# Substitutions in a nanobody modelled against acylphosphatase

The target was a Bacillota acylphosphatase: MNFFKKFQTKYPKNPISATTEPLPIGDEVRMHYRFTGLVQGVGFRVEMWRRAMNMKLTGWVKNNFDGSVDAELQGPRQRIEKLIQQMHEIPRIHIETMDCQEIPLQEESEFELLNY

The starting binder was a nanobody, numbered sequentially along its chain: DVQLVESGGGLVQAGGSLRLSCAASGFTFSKAFMYWGRQAPGKGREWVSGINSSGLITAYASSVKGRFTISRDNAKNTLYLQMNNLKPEDTALYYCVKARRFSIGRYNFDDPSDYWGQGTQVTVSS

Backbone model:
Amino acid sequence: MNFFKKFQTKYPKNPISATTEPLPIGDEVRMHYRFTGLVQGVGFRVEMWRRAMNMKLTGWVKNNFDGSVDAELQGPRQRIEKLIQQMHEIPRIHIETMDCQEIPLQEESEFELLNY
Amino acid sequence: DVQLVESGGGLVQAGGSLRLSCAASGFTFSKAFMYWGRQAPGKGREWVSGINSSGLITAYASSVKGRFTISRDNAKNTLYLQMNNLKPEDTALYYCVKARRFSIGRYNFDDPSDYWGQGTQVTVSS
Repeated sequence: MNFFKKFQTKYPKNPISATTEPLPIGDEVRMHYRFTGLVQGVGFRVEMWRRAMNMKLTGWVKNNFDGSVDAELQGPRQRIEKLIQQMHEIPRIHIETMDCQEIPLQEESEFELLNY
Repeated sequence: DVQLVESGGGLVQAGGSLRLSCAASGFTFSKAFMYWGRQAPGKGREWVSGINSSGLITAYASSVKGRFTISRDNAKNTLYLQMNNLKPEDTALYYCVKARRFSIGRYNFDDPSDYWGQGTQVTVSS
């Protein structure tokens, strides 16, 4: 319950298993993204992590020392692209540039918040 | 083999509209990032608009934003560009481009893995 103490507990504890809406299904891909703009100090990594957990995506997100954010996302292509669309819609986050490309799949089971 | 066939160009008065289409074959269209590029006579190539593989994210050059709309129909393997309120400076050969990389806020056509169609001419008279 520690994650949800700060944000009210009106979200389900296991939101994917509690929803009647199916997540998109498809072949797994792994995508690398780099973001610039107002993307650090605005909750970017937490917002991505929350969405990745809800969509059962794996990978990681980290801040870079130059002010950019890197992420790798793995799972169905349509889920990844939906997550990225949602990130562009967050009012306090301002993505000025974004680059992405497909990279090789990795064996992993979680989505990690990286500090660097 | 990758094929991109553009159509829908022509002569139109300033303020008019055209819809470009690009029929794609020889690859999995639904996995590809797509762009429209253009080249005016005696000018370099200019990035116009891009769309990710699902169509959920689009990007536009500042010169066309609000006037042009990119879309795709993955069931028909077709990319579209709706061009409204056309200006004489929109006169160019318009290209459909298949890309492996997708970018917003960067306009770089030097990726050797990109595949360009033959283009369709758009001429806007004043």

All structures and effects on binding were computational predictions, not measurements.

## A56, Y101 and K106

The first design changed the binder's L to A at position 56, R to Y at position 101 and R to K at position 106. In the starting nanobody, which served as the baseline, L56 lay against target K82 and Q85, R101 against target Q101, and R106 formed a salt bridge with target D99.

With these substitutions, predicted binding was greatly reduced. The binder could not be placed reliably, leaving the cause unresolved.

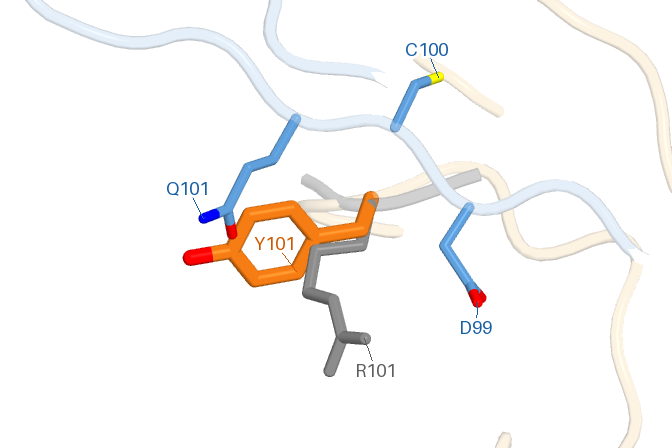
R to Y at position 101 is overlaid on the baseline pose near target D99, C100 and Q101, with the old side chain gray, the new one orange and target residues blue. Only one of the repeated predictions is pictured each time, with dashes for its possible hydrogen bonds; the text counts only contacts that most of the models share.

## L33, W102 and I106

This design changed F to L at position 33, F to W at position 102 and R to I at position 106. F33 had covered target M31 and C100, F102 had covered target M98 and C100, and R106 had paired with target D99.

The mutant looked like a large step backward in predicted binding. No dependable pose emerged, perhaps because reshaping both phenylalanines spoiled the fit to this nonpolar patch.

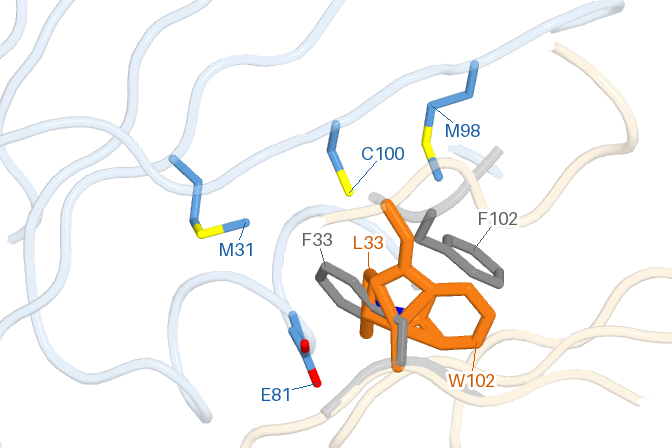
F to W at position 102 and F to L at position 33 are overlaid on the baseline pose near target M31, M98 and C100.

## Y31, E53 and T101

The substitutions were K to Y at position 31, S to E at position 53 and R to T at position 101. K31 and R101 had touched target R77 and Q101, respectively, while S53 hydrogen-bonded to target E81.

Against the baseline, the computed outcome was a heavy loss. The binding geometry was uncertain, but a carboxylate at position 53 may have repelled target E81.

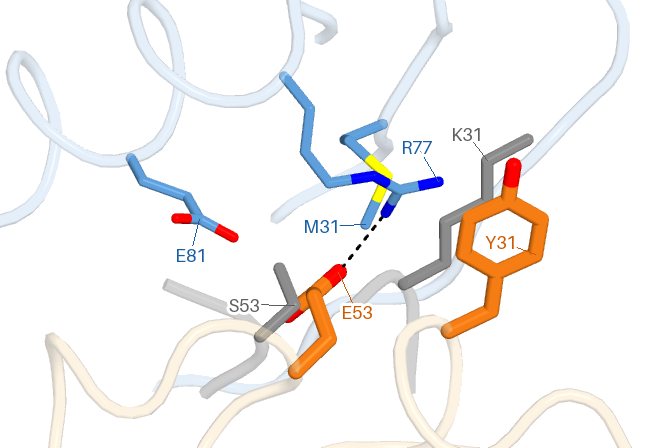
S to E at position 53 and K to Y at position 31 appear with target M31, R77 and E81.

## T54 and P104

Here S to T at position 54 accompanied I to P at position 104. S54 had hydrogen-bonded to target E81. I104 had rested on target H88 and M98, pairing its backbone with that of M98.

When modelled, the complex was strongly destabilized and had no clear arrangement. Proline lacks an amide hydrogen and restricts the backbone, so it plausibly disrupted pairing with the target strand.

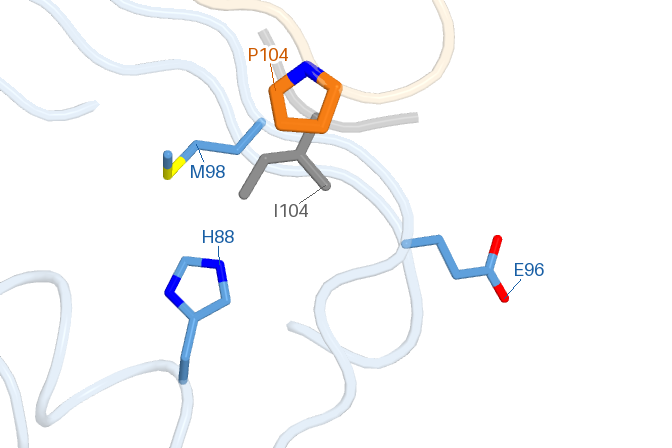
I to P at position 104 is overlaid on the baseline pose near target H88, E96 and M98.

## S34, G56 and G106

This design combined M to S at position 34, L to G at position 56 and R to G at position 106. M34 had no consistent target contact, L56 leaned on target K82 and Q85, and R106 paired with target D99.

Under these substitutions, predicted affinity fell. G56 only grazed target Q85 and G106 target T97, while binder R101 gained a salt bridge to target D99. That replacement may have cushioned the loss of the leucine and arginine contacts.

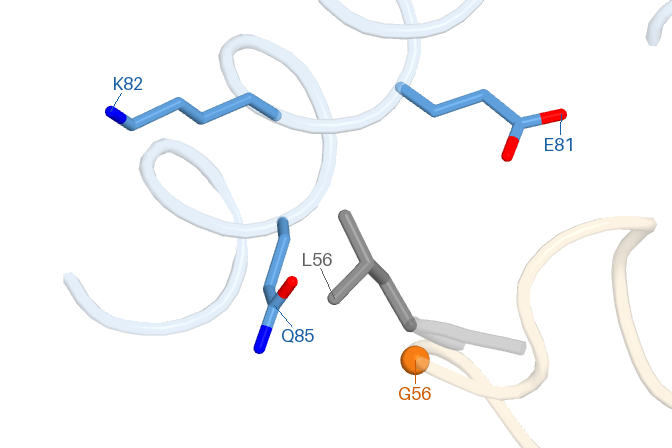
L to G at position 56 appears with target E81, K82 and Q85.

## P53, L102 and G106

The substitutions were S to P at position 53, F to L at position 102 and R to G at position 106. S53 had bonded to target E81, F102 had contacted target M98 and C100, and R106 had bridged to target D99.

With all three applied, binding was predicted to be much weaker, and no reliable pose was found. Because G106 had allowed a pose before, suspicion fell on the lost serine hydroxyl or aromatic ring.

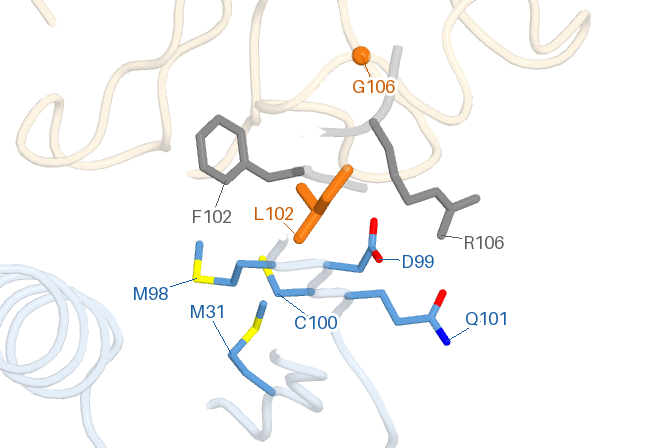
F to L at position 102 and R to G at position 106 are overlaid on the baseline pose near target M98, D99 and C100.

## G53 and I103

S to G at position 53 was paired with S to I at position 103. These serines had hydrogen-bonded to target E81 and D99, respectively.

The modelled mutant looked like a major setback, and its placement was uncertain. Neither new residue offered a side-chain donor, which probably left both target carboxylates less well satisfied.

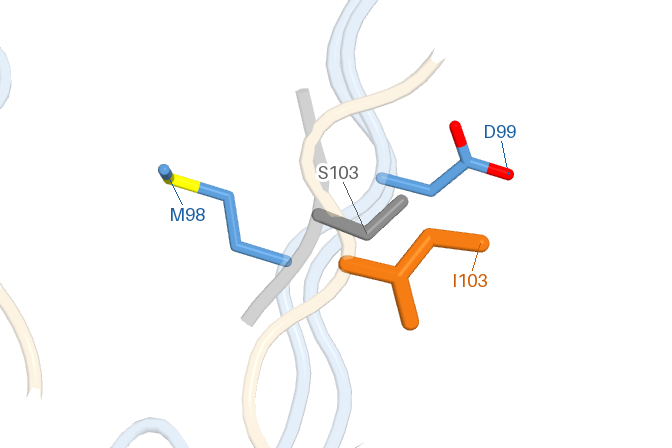
S to I at position 103 appears with target M98 and D99.

## Y52, R53 and V102

This design changed N to Y at position 52, S to R at position 53 and F to V at position 102. N52 and S53 had engaged target E81, and F102 had lain over target M98 and C100.

Relative to the baseline, the predicted result was a large loss, without a trustworthy pose. Although arginine can pair with glutamate, two bulky neighbours may have crowded target E81, while valine offered less nonpolar surface.

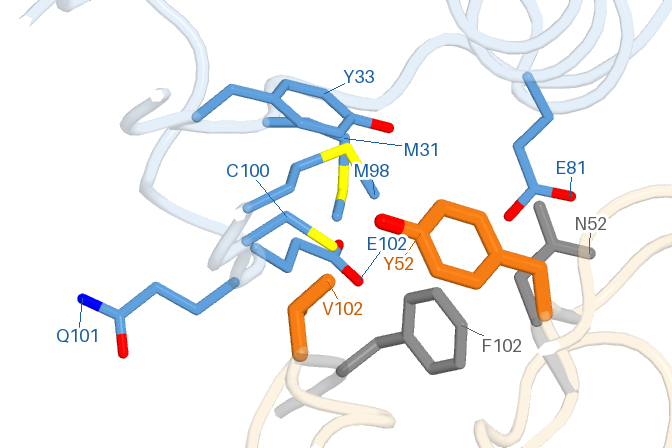
F to V at position 102 and N to Y at position 52 are overlaid on the baseline pose near target E81, M98 and C100.

## V57, Y102 and G103

The substitutions were I to V at position 57, F to Y at position 102 and S to G at position 103. I57 had touched target I84 and Q85, while F102 and S103 ran along target M98, D99 and C100.

In the model, the complex was severely destabilized and its contacts could not be assigned. Glycine may have loosened CDR3, or the tyrosine hydroxyl may have suited the nonpolar patch poorly.

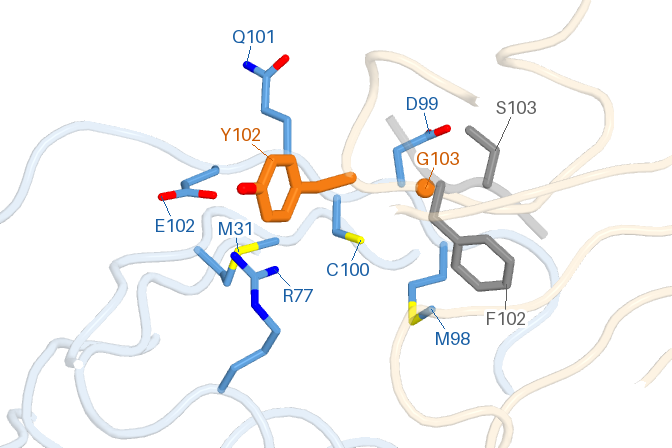
F to Y at position 102 and S to G at position 103 are overlaid on the baseline pose near target M98, D99 and C100.

## H56, L57 and M104

This design combined L to H at position 56, I to L at position 57 and I to M at position 104. Together, the original residues had covered target K82, I84, Q85 and H88 on a helix, plus target M98.

Under these changes, computed affinity dropped sharply. With no settled pose, altered packing along the helix was only a tentative explanation.

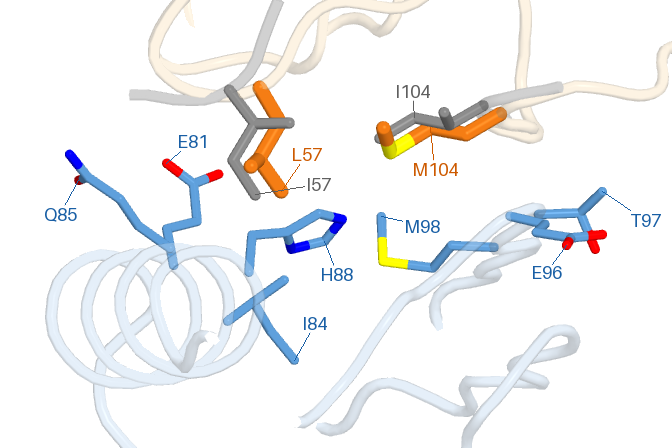
I to M at position 104 and I to L at position 57 appear with target I84, Q85, H88 and M98.

## P53, A56 and N100

The substitutions were S to P at position 53, L to A at position 56 and R to N at position 100. S53 had bonded to target E81, L56 had met target K82 and Q85, and R100 had brushed target Q101.

With these in place, expected binding was greatly diminished and the binder's orientation was unclear. Removing both a hydroxyl and a leucine side chain presumably weakened CDR2's hold on the helix.

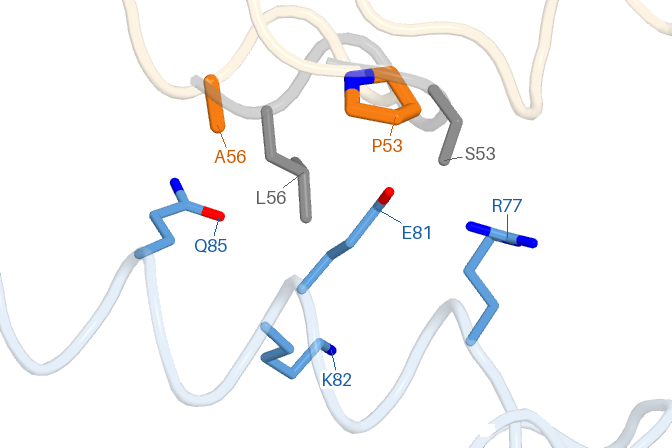
L to A at position 56 and S to P at position 53 appear with target E81, K82 and Q85.

## S31 and P53

K to S at position 31 accompanied S to P at position 53. K31 had rested against target R77, and S53 had hydrogen-bonded to target E81.

The mutant looked far poorer in the prediction and lacked a credible pose. All three designs containing P53 had fared this way, suggesting a cost from proline, though none isolated it.

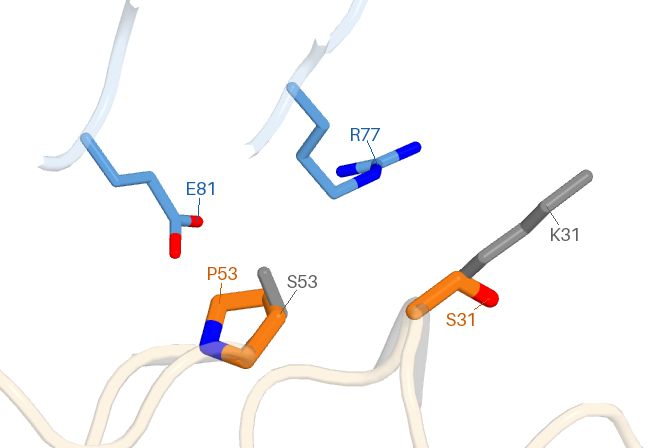
S to P at position 53 and K to S at position 31 are overlaid on the baseline pose near target R77 and E81.

## Y52 and L102

This design changed N to Y at position 52 and F to L at position 102. N52 had adjoined target E81, and F102 had covered target M98 and C100.

Compared with the baseline, the computed outcome was a steep loss, with no well-defined complex. Retaining S53 was therefore insufficient, possibly because of excess bulk at position 52 or poorer packing at 102.

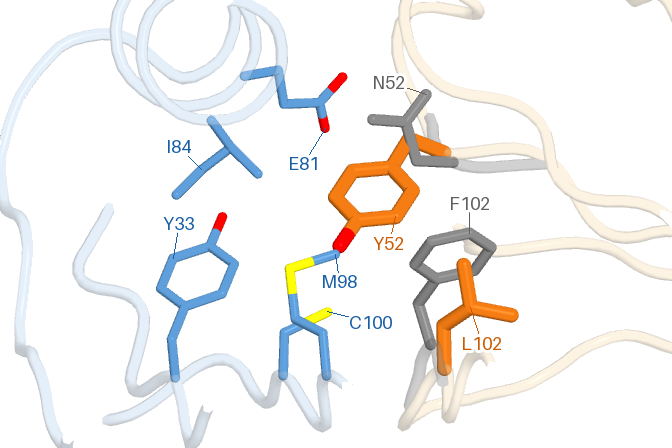
N to Y at position 52 and F to L at position 102 appear with target E81, M98 and C100.

## D30 and R54

S to D at position 30 was paired with S to R at position 54. S30 had skimmed target R77, while S54 had contacted target E81 through both side chain and backbone.

The modelled complex was much less stable and could not be positioned reliably. Contacts offered no explanation, although R54 might have been repelled by target R77 or K82.

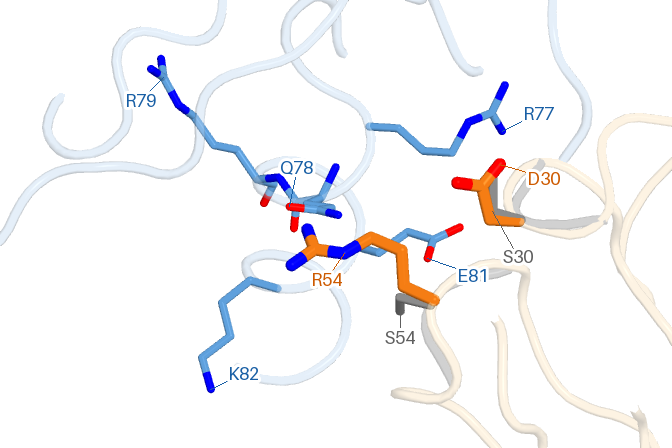
S to R at position 54 and S to D at position 30 are overlaid on the baseline pose near target R77, E81 and K82.

## R30, Y54 and R103

The substitutions were S to R at position 30, S to Y at position 54 and S to R at position 103. S30 had grazed target R77, and S54 and S103 had hydrogen-bonded to target E81 and D99, respectively.

Under these substitutions, predicted affinity rose greatly, and all three were carried forward as the new baseline.

The pose shifted. Y54 spread across target R77, Q78 and E81 while keeping the backbone hydrogen bond to E81. R103 formed a salt bridge with target D99, whereas R30 made only slight contact with target R77. Elsewhere, K31 gained a backbone hydrogen bond to target R77 and L56 reached target E81. R101 also bridged to target D99, which R106 no longer held.

Broader helix coverage and charge pairing around target D99 probably contributed, but no substitution could be credited alone.

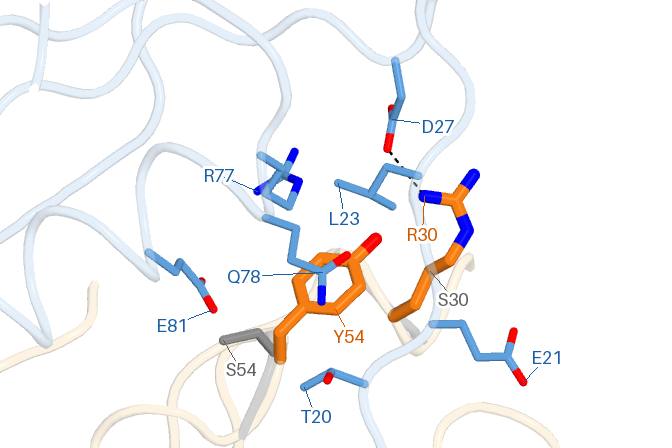
S to Y at position 54 and S to R at position 30 appear near target D27, R77, Q78 and E81, with the old binder overlaid on the new pose.

## I53, Y104 and Y106

This design changed S to I at position 53, I to Y at position 104 and R to Y at position 106. In the new baseline, S53 hydrogen-bonded to target E81, I104 lay along target M98, and R106 had no lasting contact.

With these applied, predicted binding was greatly reduced. Y104 kept its backbone pairing, hydrogen-bonded to target H88 and lay along target I95 through M98. Y106 met target T97 and D99. I53 touched target R77 and E81 but lost the side-chain hydrogen bond, and K31 lost its hold on target R77. The added aromatic contacts apparently did not compensate for losses at the helix.

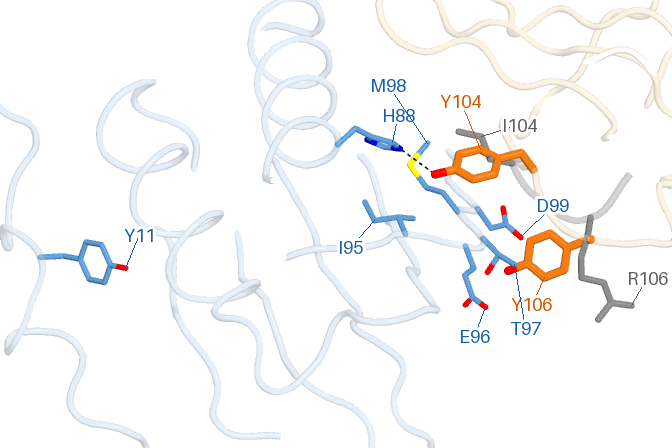
I to Y at position 104 and R to Y at position 106 appear with target H88 and I95 through D99.

## L54, W100 and K106

The substitutions were Y to L at position 54, R to W at position 100 and R to K at position 106. Y54 had covered target R77, Q78 and E81, R100 had brushed target C100 and Q101, and R106 had no regular partner.

The mutant looked like a large step backward in computed binding. L54 retained the tyrosine's partners, W100 and K106 made only glancing contacts, and K31 lost its backbone hydrogen bond to target R77. Leucine may have covered the helix less effectively, but the contacts did not fully explain so large a decline.

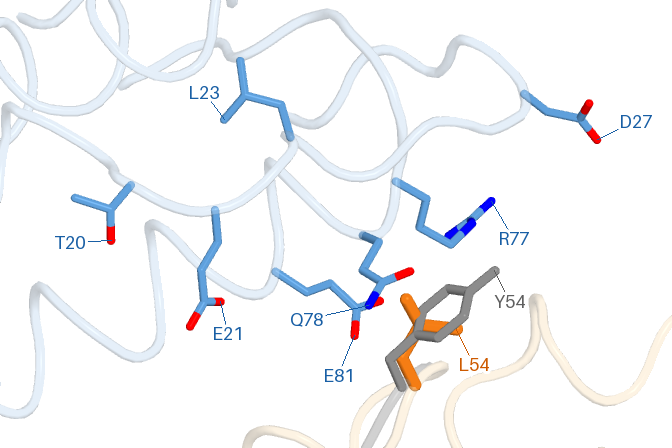
Y to L at position 54 appears with target R77, Q78 and E81.

## T57 and D107

I to T at position 57 accompanied Y to D at position 107. I57 had rested on target I84 and Q85, while Y107 had no persistent target contact.

Against the baseline, the predicted outcome was a gain, and both substitutions were kept. T57 only skimmed target I84, Q85 and H88, and D107 made no stable contact, so neither directly explained the improvement. A smaller residue at position 57 may have let neighbouring residues settle more favorably.

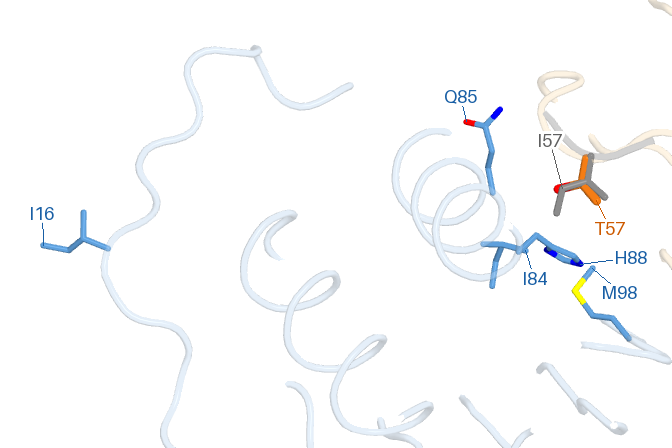
I to T at position 57 appears with target I84, Q85 and H88.

## Final design and predicted preferences

The best design overall was: DVQLVESGGGLVQAGGSLRLSCAASGFTFRKAFMYWGRQAPGKGREWVSGINSYGLTTAYASSVKGRFTISRDNAKNTLYLQMNNLKPEDTALYYCVKARRFRIGRDNFDDPSDYWGQGTQVTVSS

It carried R30, Y54, T57, R103 and D107, and was predicted to bind far better than the starting nanobody. In its confidently modelled interface, R30 and K31 both formed salt bridges with target D27, and L56 made a backbone hydrogen bond to target Q85.

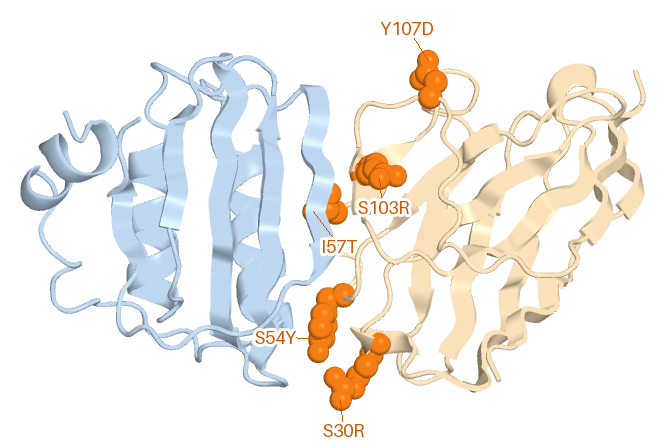
The whole final complex shows the target in pale blue, the binder in pale orange and the substituted side chains as orange spheres.

Along the target strand, the predictions favored backbone pairing of binder F102 and I104 with target C100 and M98. These hydrophobic residues and F33 covered the patch formed by target M31, M98 and C100, while arginines at binder positions 101 and 103 complemented target D99.

At the helix, they favored compact, polar N52 and S53 beside target E81, aromatic Y54 across target R77, Q78 and E81, and aliphatic L56 against target K82 and Q85. Basic residues at binder positions 30 and 31 suited target D27, and position 57 did not require a large hydrophobic side chain.

The predictions disfavored every design that replaced binder S53, F102 or I104, including those introducing proline, although these substitutions were always accompanied by others. They also disfavored added bulk when it came with loss of the hydrogen bond between binder K31 and target R77.